# Mutations at the interface between a nanobody and a T9SS sorting domain

Target, from a Carboxylicivirga T9SS type A sorting domain-containing protein: MVTLTGVSTLATNLSNEDLYKSLKVYPNPVINEMTIDITNDMAKQIRVFNSTGRIVKAFVQSNELNSIPMGDLPQGIYFLQIKLESSDTTLTRKIVKR

Starting nanobody (VHH): QVQLQESGGGLVQAGGSLRLSCAASRSIDNILATNWYRQPPGMQRELVATINSLDYITYADSVKGRFTISRDRARNTVYLQMNSLKPEDTGVYYCNAVEAGESWDTNDDYWGQGTQVTVSS

Co-folded model of the target and the binder:
């Protein structure tokens, strides 16, 4: 496992903007499954909540989790939260479900 | 562990305005959303407006353009400004805060007691 602190510290510290860019989530809009792609880090915890704040999906993982089934959710706006393995940093993305 | 106190309801003539307040007992670092619901007489509770931890805001179609939700983080308070009120807006208005629970996969859900809004024609 390679963490941001383990690898990035050997070269340079990453900025907050660089950490935000390290997370790619697609497709958005999503119909059936969305892919989570994190550069040089891993998701420790992942959750999805709806517009009223209700958690509708949650995963606690130590391995690479790169596909989230979304097909069982009603159409609407959702928010993906990811806590990174390397830190207490939580990244959030708006997801449109169609 | 969050206690919500609502205020600002009352009787108002159609076309009038009210501002509802929902004060939380503490700063909410784990908040995911604060929501306003209303329950018209004899009807089911319905969502009116949301504001989430990223300041993303939604409104029910029936209130869009007339109601505005906002947040004052320093006062731990969420507001619902209600303009151009109609008799159809009559009901009990509830504030709801949804926080991430101790487990990653759970919510803690808090409700105010509700405040009556009555709009006369």
């Amino acid at each position: 496992m390679v963490t941001l602190t383990g690898v990035s510290t050997l070269a340079t510290n990453l900025s907050n903007e660089d950490l935000y860019k390290s997370l790619k989530v697609y497709p958005n809009p999503v119909i059936n499954e969305m892919t989570i792609d994190i550069t040089n880090d891993m998701a420790k915890q992942i959750r999805v909540f709806n517009s009223t704040g209700r958690i509708v999906k949650a995963f606690v993982q130590s391995n690479e989790l790169n596909s989230i089934p979304m097909g069982d959710l009603p159409q609407g706006i959702y928010f993906l939260q990811i806590k990174l393995e390397s830190s207490d940093t939580t990244l959030t993305r708006k997801i449109v479900k169609r | 562990q969050v206690q919500l106190q609502e205020s600002g309801g009352g009787l108002v003539q159609a076309g009038g305005s009210l501002r509802l307040s929902c004060a939380a007992s503490r700063s909410i670092d784990n908040i995911l959303a604060t929501n306003w619901y209303r329950q018209p007489p004899g009807m089911q509770r319905e969502l009116v407006a949301t504001i989430n931890s990223l300041d993303y805001i939604t409104y029910a179609d029936s209130v869009k353009g007339r109601f505005t939700i906002s947040r004052d983080r320093a006062r731990n308070t969420v507001y619902l400004q209600m303009n151009s009120l109609k008799p159809e807006d009559t009901g009990v208005y509830y504030c709801n805060a949804v926080e991430a629970g101790e487990s990653w996969d759970t919510n803690d859900d808090y409700w105010g007691q509700g405040t009556q809004v009555t709009v006369s024609s």

The site combines a sheet surface, including target Arg47, Phe49, Ile77, Phe79 and Thr92, with a loop running from target Ser51 to Ile55. In the starting design, the nanobody's CDR1 meets Phe49 and the loop, CDR2 lies over Phe79, and CDR3 reaches from the loop to the strand carrying Arg47.

All structures and binding outcomes described here are computed, not measured. Numbering is sequential along each chain and follows no antibody scheme. From here on, residues are the binder's unless assigned to the target. Each variant is made from, and compared with, the parent: the best design at that point.

## The surface around target Ile55

The first variant has proline in place of Leu32, valine in place of Leu54 and serine in place of Asn107. Relative to the parent, these mutations seem to strongly disfavor complex formation. Pro32 keeps target Phe49 and Gly53 but loses Ile55, Val54 only grazes target Phe79, and Ser107 lacks asparagine's hydrogen bond to the backbone of target Gly53. All three side chains are shorter, so lost reach is a plausible cause, though their effects cannot be separated.

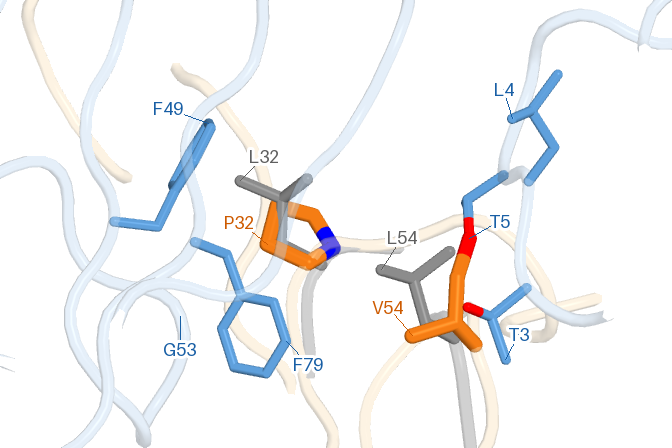
Proline in place of Leu32 and valine in place of Leu54 near target Phe49, Gly53 and Phe79, with the old binder laid onto the new pose (old side chains gray, new ones orange, target residues blue). The close-ups each come from a single predicted structure, whose polar contacts are dashed; the text counts only contacts that most of the models share.

Valine in place of Asp105 compromises predicted affinity. The aspartate barely reaches the target, whereas valine packs against target Ala58 and Val60. However, Trp104 loses its hydrogen bond to the backbone of target Ile46, and Val98 leaves target Arg54. The added hydrophobic contact may come at the cost of CDR3's fit elsewhere.

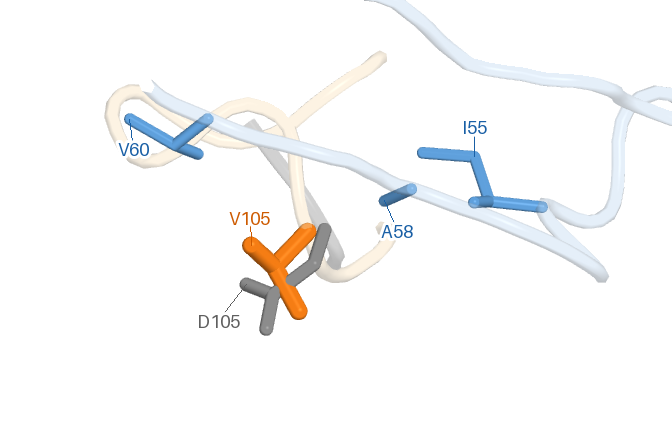
Valine in place of Asp105, beside target Ile55, Ala58 and Val60.

With valine in place of Tyr56, asparagine in place of Asp105 and glycine in place of Asn107, the next variant is predicted to bind far worse than the parent. It cannot be placed reliably on the target. It gives up both the ring that covers target Ile77, Phe79 and Lys94 and the amide side chain at the target loop, and either loss could matter.

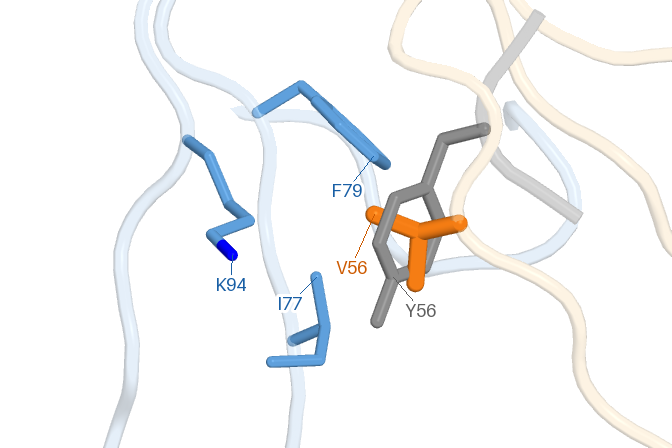
Valine in place of Tyr56, with target Ile77, Phe79 and Lys94.

## The Phe49–Phe79 face and its surroundings

Relative to the parent, valine in place of Ser53 together with proline in place of Glu102 seems to favor complex formation. Serine only brushes target Phe49, while valine packs against it, as suits a nonpolar side chain facing an aromatic ring. Position 102 has no lasting target contact in either form, although proline could stiffen CDR3, so the credit cannot be divided. This variant becomes the parent.

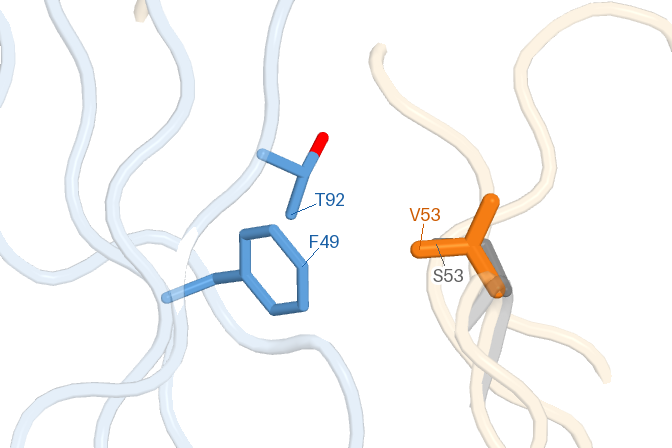
Valine in place of Ser53 near target Phe49 and Thr92, with the old binder laid onto the new pose.

Leucine in place of Ala33, with tryptophan in place of both Val98 and Asn107, severely compromises predicted affinity. No dependable binding geometry emerges. In the parent, these three residues sit against the target loop from Thr52 to Ile55, which probably leaves too little room to enlarge them all.

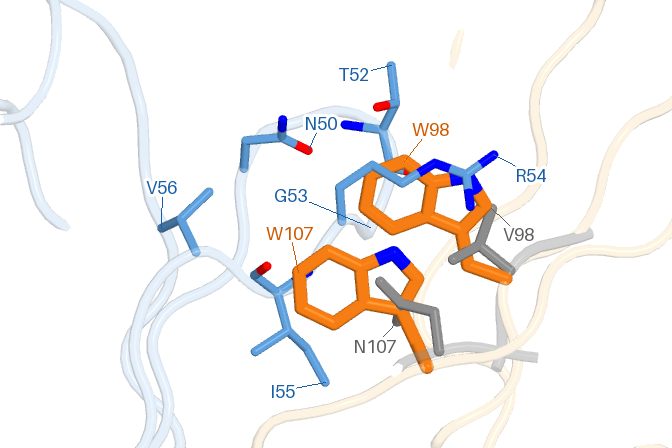
Tryptophan in place of Asn107 and Val98 around target Thr52 to Ile55, with the variant laid onto the earlier design's pose.

The variant with alanine in place of Asn52 is predicted to be a better binder than the parent. Alanine still packs against target Phe79, while Val53 gains target Phe79 and Thr92, and Leu54 gains target Arg93. Trimming the polar side chain to a methyl group apparently lets the neighboring residues settle onto the sheet. Ala52 is carried forward.

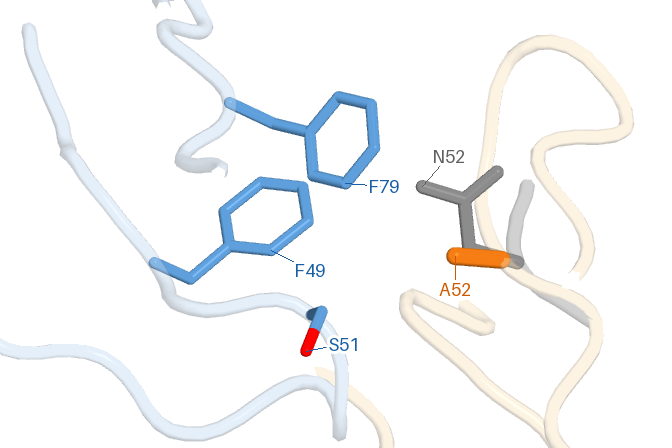
Alanine in place of Asn52, beside target Phe49, Ser51 and Phe79.

Serine in place of Asp29 and aspartate in place of Asn30 seem to leave complex formation essentially unaffected. Neither CDR1 position engages the target consistently before or after, and net charge is unchanged. The parent is retained.

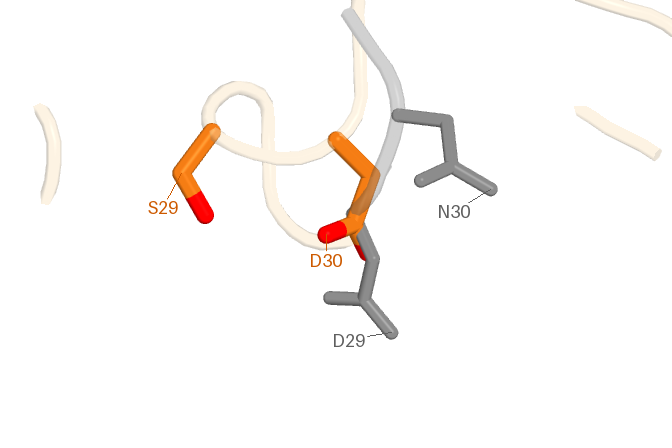
Aspartate in place of Asn30 and serine in place of Asp29, with no target residue close enough to be drawn.

Tryptophan in place of Val53, tyrosine in place of Leu54 and tryptophan in place of Asn107 sharply reduce predicted affinity. Trp53 touches the same target residues as valine. Tyr54 gains a hydrogen bond to the backbone of target Thr92 but leaves Phe79, Arg93 and Lys94, while Trp107 loses the bonds to the backbone of target Gly53 and Ile55. The added bulk appears not to repay these losses.

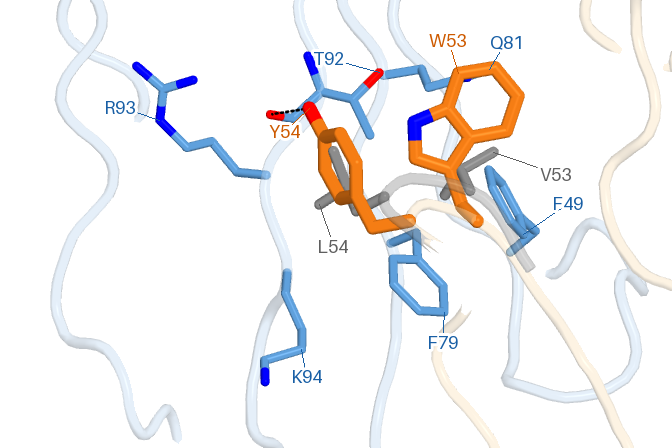
Tryptophan in place of Val53 and tyrosine in place of Leu54, over target Phe49, Phe79 and Thr92.

## CDR3 and the contacts at target Thr52 and Phe79

With arginine in place of Glu99, threonine in place of Gly101 and glutamate in place of Asp108, the nanobody is modelled as a better binder than the parent. Of the new residues, only Thr101 reaches the target, grazing Arg47. Nearby, Ala100 now packs against target Arg47, and Trp104 gains target Thr90 and exchanges its hydrogen bond to target Ile46 for one to Gln45. Leu54 loses target Arg93. The benefit may be indirect, through the shape of CDR3, and no single mutation can be credited. All three enter the parent.

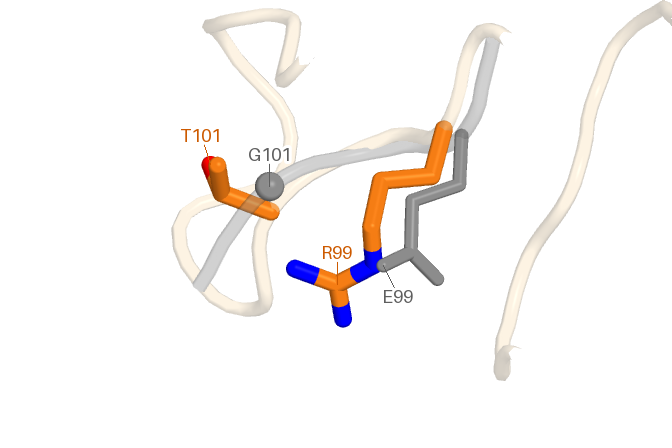
Threonine in place of Gly101 and arginine in place of Glu99, with no target residue near enough to be drawn.

Relative to this parent, glycine in place of both Ala33 and Leu54 seems to disfavor complex formation. Gly33 only skims target Thr52, and Gly54 gives up leucine's packing on target Phe79 and Thr92. Thr50 picks up contacts with target Ser51 and Thr52, but these apparently do not make up for the lost nonpolar surface.

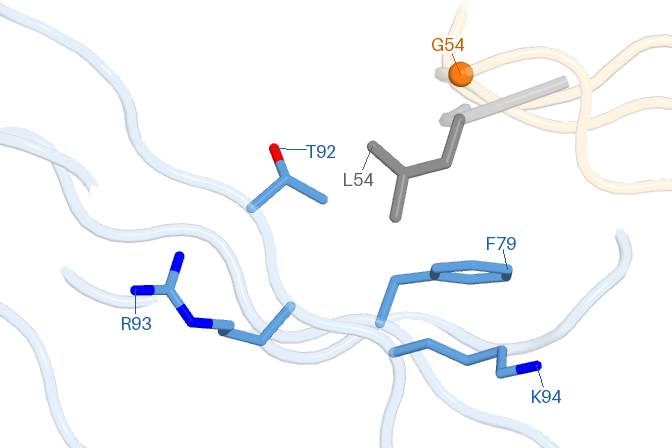
Glycine in place of Leu54, near target Phe79, Thr92, Arg93 and Lys94.

Serine in place of Asn35 with tyrosine in place of Leu54 compromises predicted affinity. Serine appears too short to keep asparagine's hydrogen bond to the backbone of target Thr52, and framework Leu47 also loses that residue. Tyr54 again bonds to the backbone of target Thr92 while leaving Phe79, as does Ala52 lose Phe79. Either mutation could be responsible.

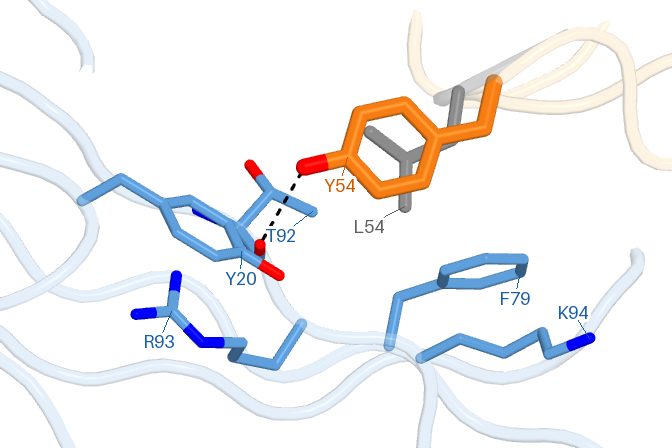
Tyrosine in place of Leu54, near target Phe79 and Thr92.

The variant with threonine in place of Ala52 is expected to be a worse binder than the parent. Threonine keeps target Phe79 and adds Ser51, but Val53 loses target Phe79 and Thr92, the very contacts it gained with alanine. Together with the asparagine result, this suggests that a larger polar residue at 52 holds its neighbor off the sheet.

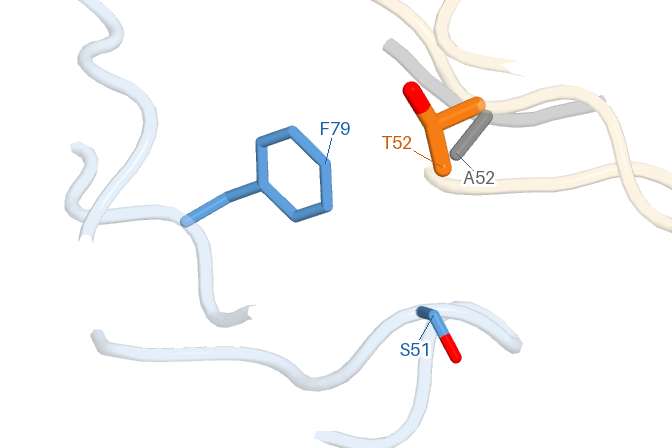
Threonine in place of Ala52, beside target Ser51 and Phe79.

## The target loop and its flanking strands

Relative to the parent, valine in place of Leu32, histidine in place of Val98 and arginine in place of Asn107 seem to strongly disfavor complex formation. Val32, like proline earlier, misses target Ile55, while His98 keeps valine's partners. Arg107 makes no stable contact, forfeiting the hydrogen bonds to the target loop, and its charge may be unwelcome near target Arg54.

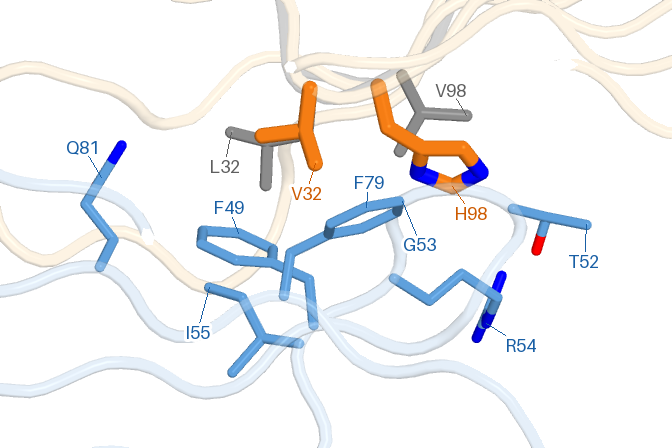
Valine in place of Leu32 and histidine in place of Val98, near target Phe49, Gly53, Arg54 and Ile55.

Phenylalanine in place of Ser103, proline in place of Asp105 and glutamate in place of Asp109 lower predicted affinity. Glu109 preserves the salt bridge to target Arg54, while positions 103 and 105 lose their faint contacts. Between them, Trp104 leaves target Gln81, Ile82 and Lys83 and meets Ala58, suggesting that its new neighbors displace the ring.

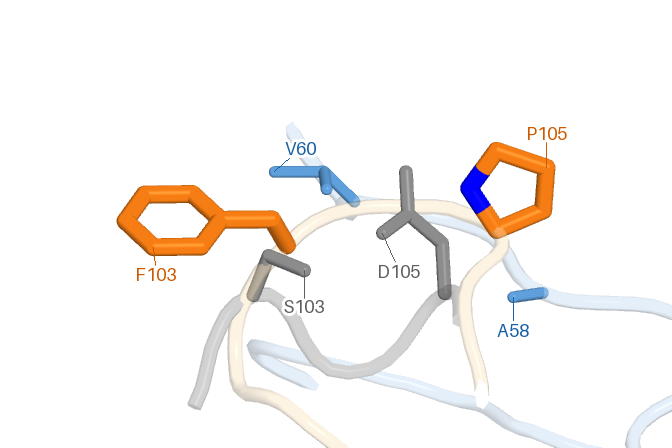
Proline in place of Asp105 and phenylalanine in place of Ser103, with target Ala58 and Val60.

With serine in place of Val53, phenylalanine in place of Tyr56 and lysine in place of Thr106, the variant is predicted to bind far worse than the parent. Positions 53 and 56 lose all their packing on the sheet, including target Phe79, and position 106 loses a light touch on target Ile55. Phenylalanine keeps the ring yet makes no lasting contact, which points to a wider shift in binding and does not show that the tyrosine hydroxyl is essential.

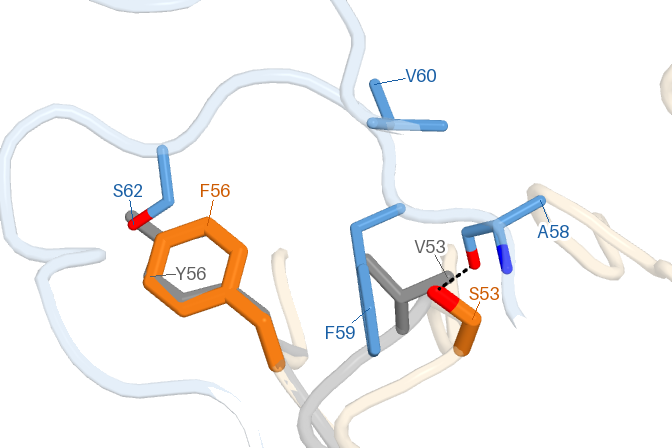
Serine in place of Val53 and phenylalanine in place of Tyr56, with target Ala58, Phe59, Val60 and Ser62 and the old binder laid onto the new pose.

Threonine in place of Ala33 with arginine in place of Ser103 seems to disfavor complex formation. Thr33 keeps target Thr52 and adds a hydrogen bond to the backbone of target Gly53. Arg103 still grazes target Gln45 but no longer Val60. These modest contact changes do not explain the outcome.

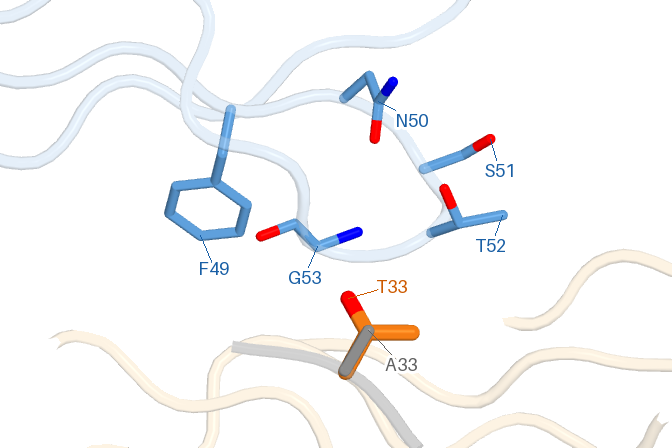
Threonine in place of Ala33, beside target Ser51, Thr52 and Gly53.

Phenylalanine in place of Leu32 severely compromises predicted affinity. The ring keeps target Phe49 and Gly53 but trades Ile55 for Gln81. Val53 also loses target Thr92, and Ala100 loses target Arg47. Proline and valine miss target Ile55 too, so leucine's particular length and branching, more than hydrophobicity alone, probably suit this spot.

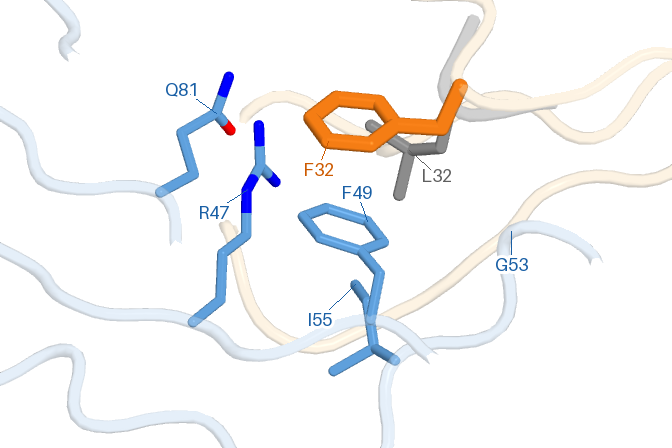
Phenylalanine in place of Leu32, among target Phe49, Gly53, Ile55 and Gln81.

## The resulting complex

The best design overall carries Ala52, Val53, Arg99, Thr101, Pro102 and Glu108. It is predicted to bind far better than the starting nanobody, and its interface is modelled with confidence.

Its sequence: QVQLQESGGGLVQAGGSLRLSCAASRSIDNILATNWYRQPPGMQRELVATIAVLDYITYADSVKGRFTISRDRARNTVYLQMNSLKPEDTGVYYCNAVRATPSWDTNEDYWGQGTQVTVSS

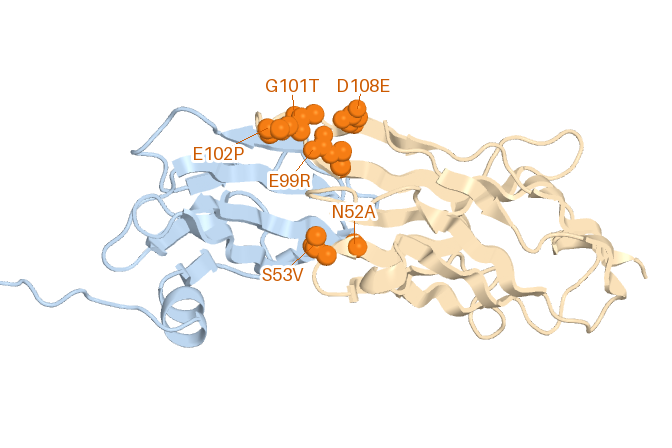
The whole final complex, with the target pale blue, the binder pale orange and the side chains that differ from the start as orange spheres.

## What this target wants from a binder

On the sheet around target Phe49 and Phe79, the predictions favor closely fitted, largely nonpolar side chains: leucine at 32, a small alanine at 52, valine at 53, leucine at 54 and tyrosine at 56. The evidence is most direct at 32 and 52, where single mutations isolate the effect.

Along the target loop, they favor compact residues at 33 and 98, with Asn35 and Asn107 hydrogen bonding to the backbone and an acidic residue at 109 facing target Arg54. Every variant replacing Asn107 is predicted to bind far worse, although each carries other mutations. Trp104 spans the strands bearing target Arg47 and Gln81, and the favored changes in CDR3 lie at positions with little or no contact of their own.

The predictions argue against crowding the target loop, stripping CDR2 of its nonpolar packing, and placing valine or proline at 105 next to Trp104. A new contact or hydrogen bond is no assurance of better predicted binding, particularly when neighboring residues lose their hold.